Substitutions in a minibinder against biotin carboxyl carrier protein

The target is the biotin carboxyl carrier protein of Rhizobium acetyl-CoA carboxylase.

Target sequence: MTADIGQVAGAAVEVNEKAGMVTAPVFGVLHASPAPGDPPFVAVGDDVIEGQTLFIIEAMKVFNKIAAPHAGKITRLTDVNGSEVEVGDMLAEIA

Starting binder sequence: SEEFEEEVREFILFAMMFQVAAEKAYVKKGPEGFTEEEVKDILEELYDNYKEIEELLKIVEDEVLRKQLEKLLEEYGQFIEVWEEILSEIMQ

Predicted starting complex, target first:
């Protein structure tokens, strides 16, 4: 049941899974919440499952879901929302 | 037109955000944390959005938008199956 819920959105590039770091795979505008003022998709301390969407990056008018590469707990989270990120910028750490 | 294309992009984002919200709720509450009414409400929105994607695919000409809509339609179909299974288990 839960394995199907975490289907990976189509990020075009692979994320860096080493050391539990999730980095931006593309340049674009980072969406960390559904709308300005809304709670973010995830917060520090949240447990996540593999494939769970953490962010959406808007690049070249295309939306890319950025998913957790493995299950774990969010130990660190970027506070950039609605602003541009560059390839390799740290978005989250999952322990 | 540019206005129409922006409206389509806004809808795509909205539909994706709904999926993510339902995903987050499921992870937080677990499979037994939903009432029948809550699951039916989620499915109703998923069905509505699925129909809208199908209708947009009949009229959107921009290839980038079409590819996004096609991918979203496929993801929505799979997502709907998961929630239908959840509902089926509640109703047993």
């Amino acid at each position: 049941m839960t394995a199907d819920i975490g289907q990976v959105a189509g990020a075009a590039v692979e994320v860096n899974e080493k050391a539990g770091m999730v980095t931006a795979p593309v340049f674009g505008v980072l969406h960390a919440s559904p709308a300005p003022g809304d709670p973010p998709f995830v917060a520090v301390g949240d447990d996540v499952i593999e494939g769970q969407t953490l962010f959406i990056i808007e690049a070249m008018k295309v939306f890319n879901k950025i998913a957790a590469p493995h299950a774990g707990k969010i130990t660190r989270l970027t506070d950039v929302n609605g602003s541009e990120v560059e390839v390799g910028d740290m978005l989250a750490e999952i322990a | 037109s540019e206005e129409f294309e922006e409206e389509v992009r806004e809808f795509i984002l909205f539909a994706m955000m709904f999926q993510v919200a339902a995903e987050k709720a499921y992870v937080k509450k677990g499979p037994e944390g939903f009432t029948e009414e809550e699951v039916k409400d989620i499915l109703e929105e998923l069905y509505d959005n699925y129909k809208e994607i199908e209708e947009l695919l009949k009229i959107v000409e921009d290839e980038v938008l079409r590819k996004q809509l096609e991918k979203l339609l496929e993801e929505y179909g799979q997502f709907i199956e998961v929630w239908e299974e959840i509902l089926s288990e509640i109703m047993q």

All structures and binding effects described here are computational predictions, not measurements.

1. In this binder, R9→D/E75→W is predicted to reduce binding sharply. In the parent sequence, R9 on helix 1 lies against the target's K61 despite their like charges, and E75 on helix 3 forms a salt bridge with the target's K65. The variant has no reliable pose. Aspartate would remove the repulsion, but it offers little to pack with, and tryptophan cannot replace the salt bridge.

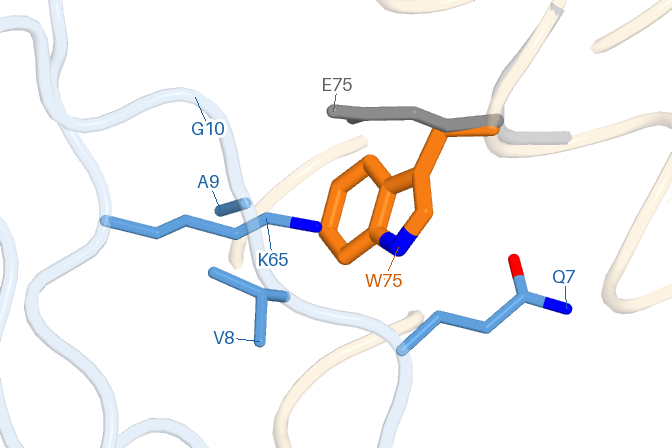
E75→W laid onto the parent's pose near target Q7, V8, A9, G10 and K65, with the old side chain gray, the new one orange and target residues blue. Only one of the repeated predictions is pictured each time, with dashes for its possible hydrogen bonds; a bond that most other predictions lack is treated as absent in the text.

2. Introduced into the binder, E23→D/V27→I/Q68→D gives a predicted affinity that is badly compromised. In the parent, E23 hydrogen-bonds to the side chain and backbone of target T53, V27 rests on target I49 and Q52, and Q68 hydrogen-bonds to the target backbone at K61 and F63. The variant cannot be placed with confidence. Both aspartates may be too short to reach the old partners.

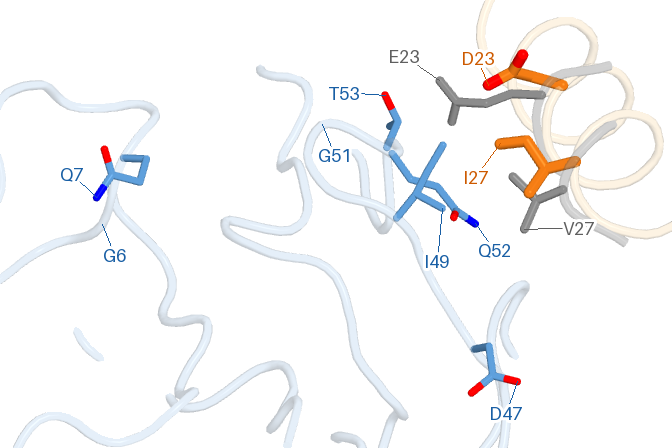
V27→I and E23→D, with target I49, G51, Q52 and T53.

3. With R9→W/E23→H, predicted binding comes out far weaker than for the parent sequence. Rigid rings replace the flexible side chains that meet target K61 and T53, and no dependable pose emerges. Histidine may be unable to reproduce glutamate's hydrogen bonds, although the tryptophan could equally be responsible.

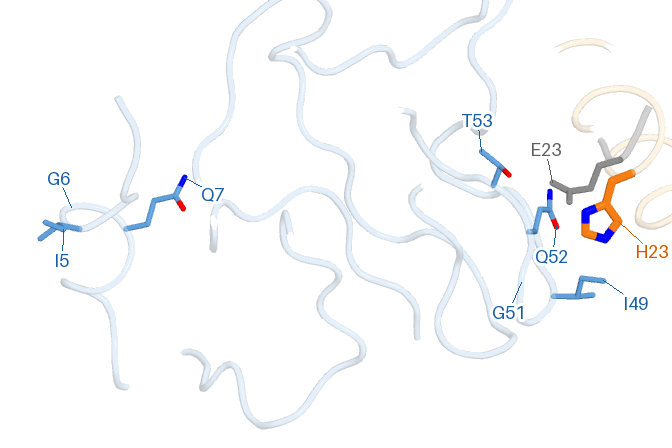
E23→H, with target G51, Q52 and T53.

4. R9→F/F79→L renders the binder less potent at binding the target in the prediction. Phenylalanine removes the like charge beside target K61, while leucine shrinks the helix 3 side chain that rests on target I5. The pose is again uncertain, so relieving that repulsion is apparently not enough to offset whatever the pair gives up.

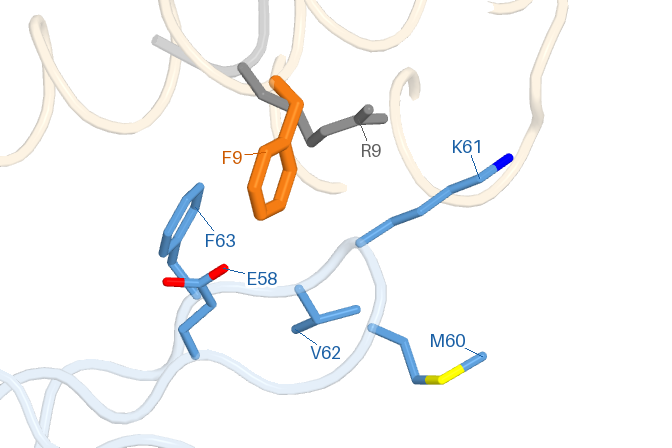
R9→F, with target E58, M60, K61, V62 and F63.

5. With M16→W/V82→D/I86→Y in place, the binder is expected to bind much worse. The parent's M16 fits against target I56, F63 and K65, where an indole may be too bulky. On helix 3, V82 only grazes the target's N-terminal residues and I86 touches its M1. With no credible pose, crowding at position 16 remains only a plausible explanation.

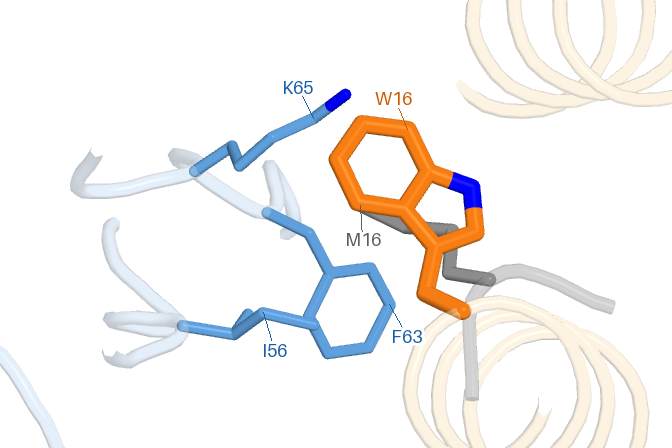
M16→W, with target I56, F63 and K65.

6. K24→R/Y26→R probably improves binding, according to the model. K24 hydrogen-bonds to the backbone of target P40 and lies on F41. The broader guanidinium of R24 instead bonds to the F41 backbone and forms a salt bridge with D46, while the side chain packs on F41 and V42. Binder position 26 gives up target T2 and I5 and merely brushes I49.

The pose also shifts: the binder's R9 gains target F63 and its L13 gains H31, while its E23 loses the bond to the T53 side chain. The arginine at 24 is an attractive explanation, but the substitutions are not tested separately. This variant becomes the parent sequence.

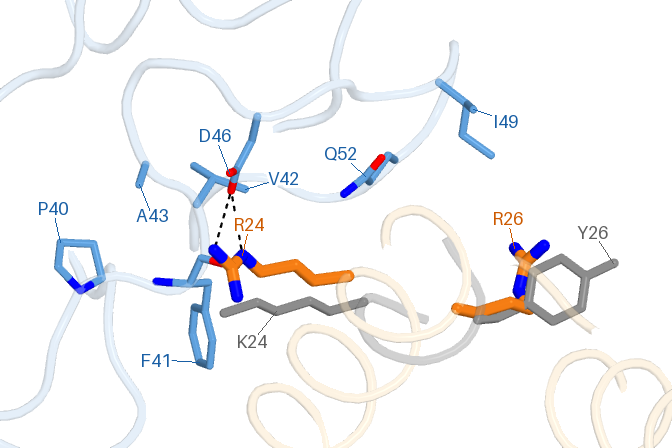
K24→R and Y26→R, with target P40, F41, V42, D46 and I49.

7. In this binder, M17→F/A21→M boosts predicted binding. F17 keeps methionine's contacts with target H31, P34 and F41, and trades S33 for I56. One turn along, A21 touches only F41, whereas M21 reaches P34 as well. The larger nonpolar pair probably covers this patch of rings more completely. The binder's R24 also gains a hydrogen bond to the P40 backbone, though its L13 loses H31. Both substitutions are carried forward.

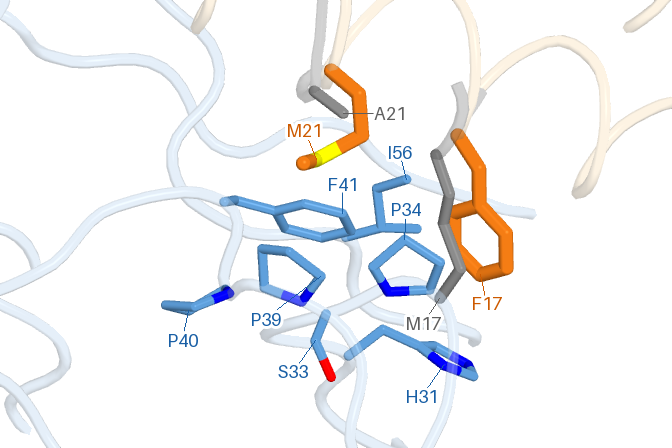
M17→F and A21→M, with target H31, S33, P34, F41 and I56.

8. Introduced into the binder, I12→V/E23→K severely compromises the computed affinity. Valine trims a side chain that packs on target F63. E23 now lies against target Q52 and bonds to the T53 backbone, and lysine cannot accept a hydrogen bond as a carboxylate does. That could explain the loss, but the variant gives no trustworthy pose to check.

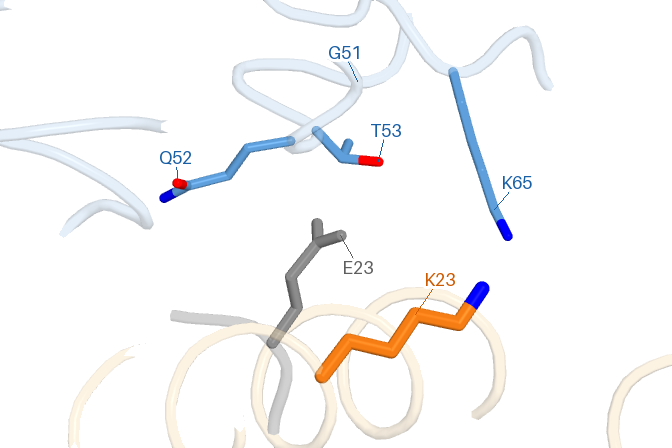
E23→K, with target G51, Q52, T53 and K65.

9. With V20→T/M21→K, modelled binding comes out about equal to that of the parent sequence, which is retained. Threonine has nearly valine's shape and keeps its contacts with target F41 and T53. K21 still reaches P34, presumably through its aliphatic stem, but loses F41. This part of the interface seems to tolerate some polarity.

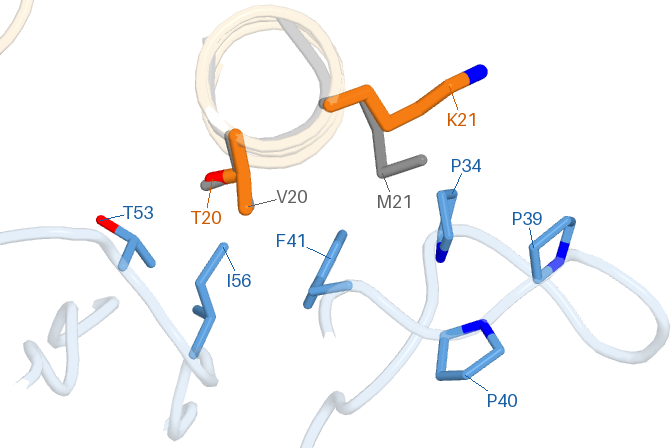
V20→T and M21→K, with target P34, F41 and T53.

10. V20→R/V27→N renders the binder far less potent in the prediction, and no convincing pose is found. The parent's V20 sits against target F41 and T53, where a long, charged arginine may not fit. Asparagine also puts a polar amide where V27 meets target I49 and Q52, so either change could contribute.

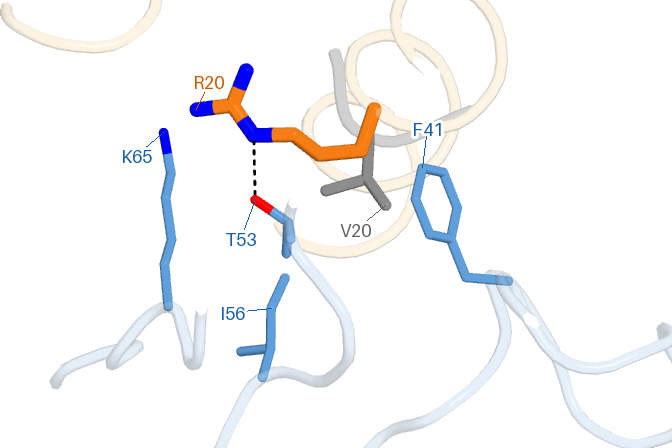
V20→R, with target F41, T53, I56 and K65.

11. With F17→L/F79→Y in place, the binder is predicted to bind worse. L17 holds target F41 and I56 but loses H31 and P34. The binder's L13 picks up H31, while its R24 loses the bond to P40. Position 79 makes no lasting target contact with either ring, so the reduced coverage at 17 is the likelier cause.

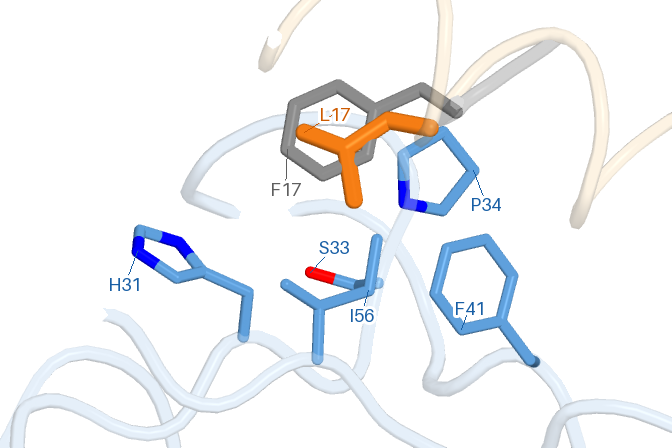
F17→L, with target H31, P34, F41 and I56.

12. L13→W/R26→A/E75→Q probably impairs binding greatly, going by the model. W13 adds target H31 and P34 to leucine's contacts with I56 and F63. However, the pose shifts, the binder's F17 loses H31 and I56, and its M21 loses P34, suggesting that the indole competes with its neighbours. Q75 also gives up the salt bridge to target K65, and A26 the slight touch on I49. The binder's E23 regains its bond to the T53 side chain, apparently too little to compensate.

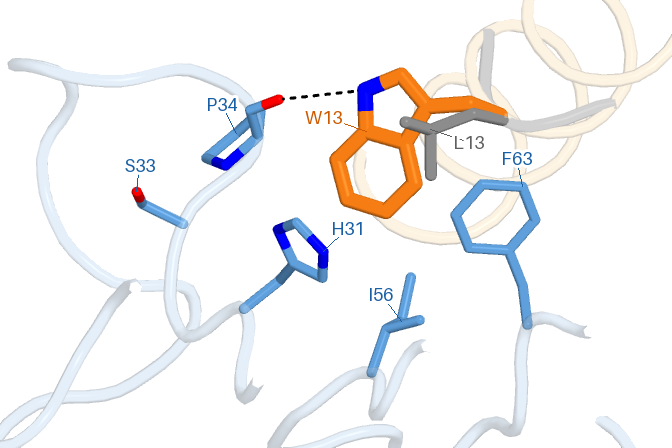
L13→W, with the old binder laid onto the new pose, near target H31, P34, I56 and F63.

13. In this binder, M21→W/V27→Y is expected to reduce binding steeply. W21 makes no persistent target contact, forfeiting methionine's packing on P34 and F41, and Y27 keeps target I49 but loses Q52. Both side chains are larger yet engage less of the target, perhaps because rigid rings cannot settle into these positions.

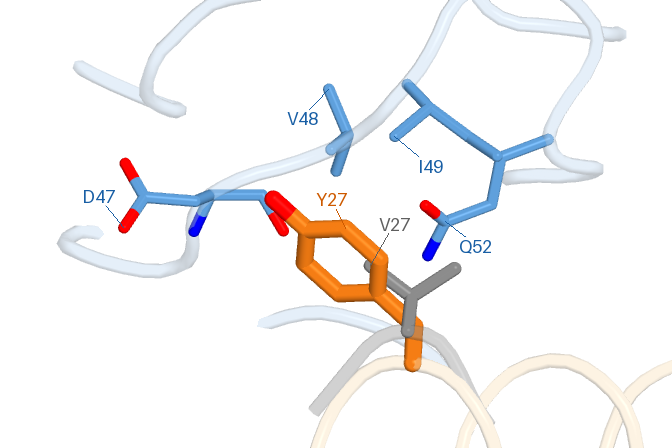
V27→Y, with target D47, V48, I49 and Q52.

14. Introduced into the binder, I12→L/V27→N gives a modelled affinity that is heavily compromised. L12 still packs on target F63, and N27 keeps I49 and Q52 while adding a hydrogen bond to Q52. The contacts do not explain the loss, and the extra bond is no guarantee of a better design.

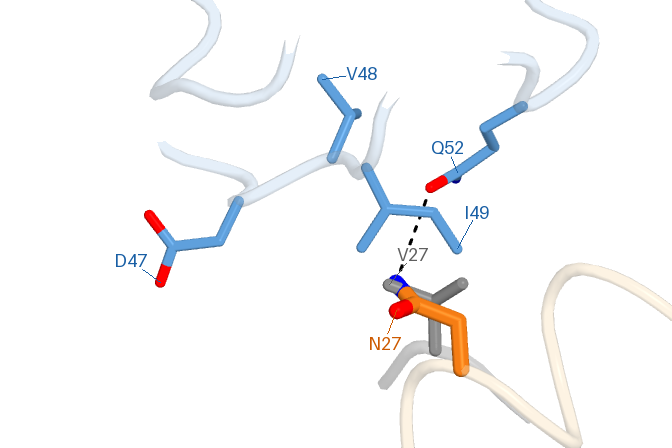
V27→N, with target D47, V48, I49 and Q52.

15. With F17→R/E23→P/R26→L, computed binding comes out much weaker than for the parent sequence, with no well-defined pose. Arginine brings charge to the largely nonpolar patch of target H31, P34, F41 and I56. Proline cannot make glutamate's bond to T53 and may distort helix 1. R26 only skims target I49, so its replacement seems the least likely cause.

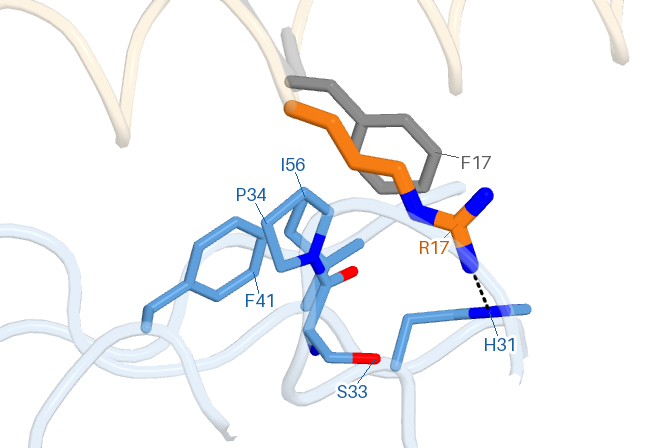
F17→R, with target H31, P34, F41 and I56.

16. L13→K/M16→L renders the binder less potent by prediction. L16 preserves methionine's contacts with target I56, F63 and K65, whereas K13 keeps F63 but loses I56. This suggests that a charged side chain at 13 suits the hydrophobic surface poorly, though a subtler cost at 16 cannot be excluded.

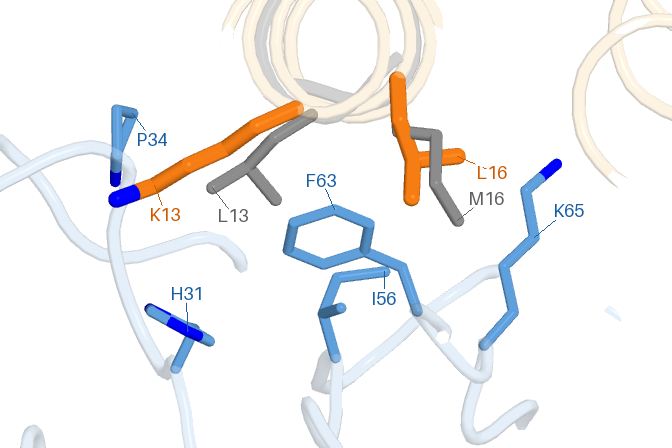
M16→L and L13→K, with target I56, F63 and K65.

17. With F14→A/Q19→E/V20→A in place, the binder is predicted to bind better. Position 14 has no stable target contact before or after, and A20 keeps valine's contacts with target F41 and T53. E19 loses glutamine's hydrogen bond to target K65 without forming a salt bridge, and the binder's R24 loses its salt bridge to D46. The contacts do not account for the gain, though alanine's preference for helices might contribute. All three substitutions enter the parent sequence.

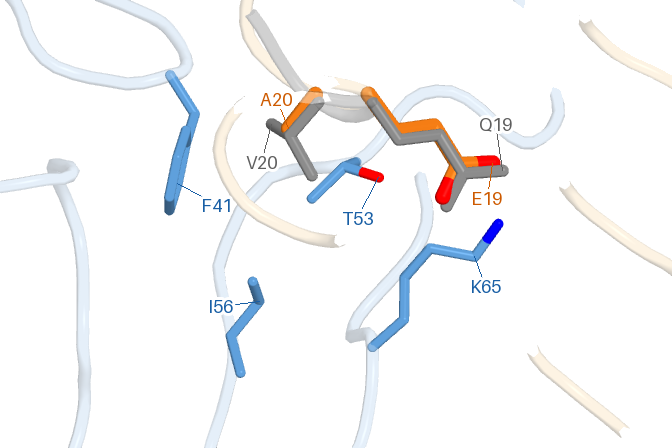
V20→A and Q19→E, with target F41, T53, I56 and K65.

18. E5→A/K71→E/M91→L probably makes no difference to binding, as modelled. None of these positions holds a steady target contact in either design, which fits the tolerance of even a charge reversal. The parent sequence is retained.

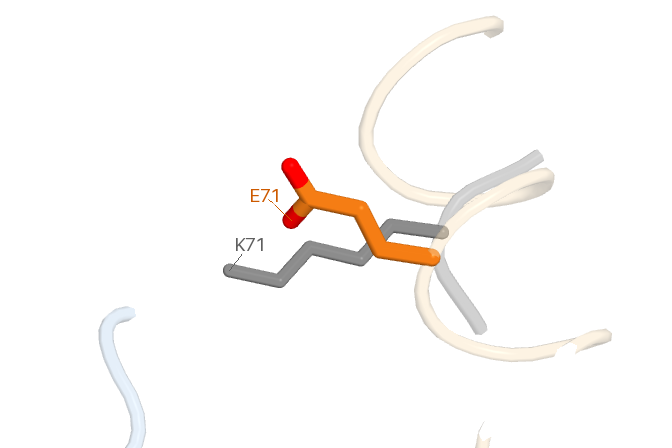
K71→E, with no target residue close enough to be drawn.

The best design overall is variant 17, which carries F14→A/M17→F/Q19→E/V20→A/A21→M/K24→R/Y26→R. It has a confidently modelled interface and is predicted to bind far better than the starting binder.

Final binder sequence: SEEFEEEVREFILAAMFFEAMAERARVKKGPEGFTEEEVKDILEELYDNYKEIEELLKIVEDEVLRKQLEKLLEEYGQFIEVWEEILSEIMQ

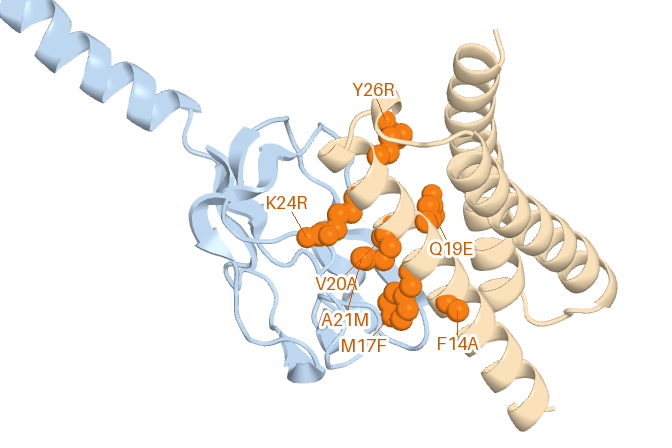
The whole final complex, with the target pale blue, the binder pale orange and side chains that differ from the start as orange spheres.

The predictions favor a mostly nonpolar face on helix 1, with I12, L13 and M16 on target F63, F17 spanning H31, P34, F41 and I56, and M21 on P34 and F41. Position 20 appears to need a small side chain against F41 and T53, with alanine, valine and threonine all accommodated. V27 extends this face onto target I49 and Q52.

Around that packing, the favored design keeps E23 bonded to the T53 backbone and R24 to the P40 backbone, with R9 against K61 and F63 despite the like charge. Helix 3 contributes Q68, bonded to the backbone of K61 and F63, and E75, paired with K65.

The predictions argue against tryptophan at 13, 16 or 21, leucine at 17, and positive charge at 13, 17 or 20. Every variant that replaces R9, I12, E23, V27, Q68 or E75 also fares worse. Because substitutions always come in combination, these are preferences inferred from groups of changes, and no single residue's contribution is established.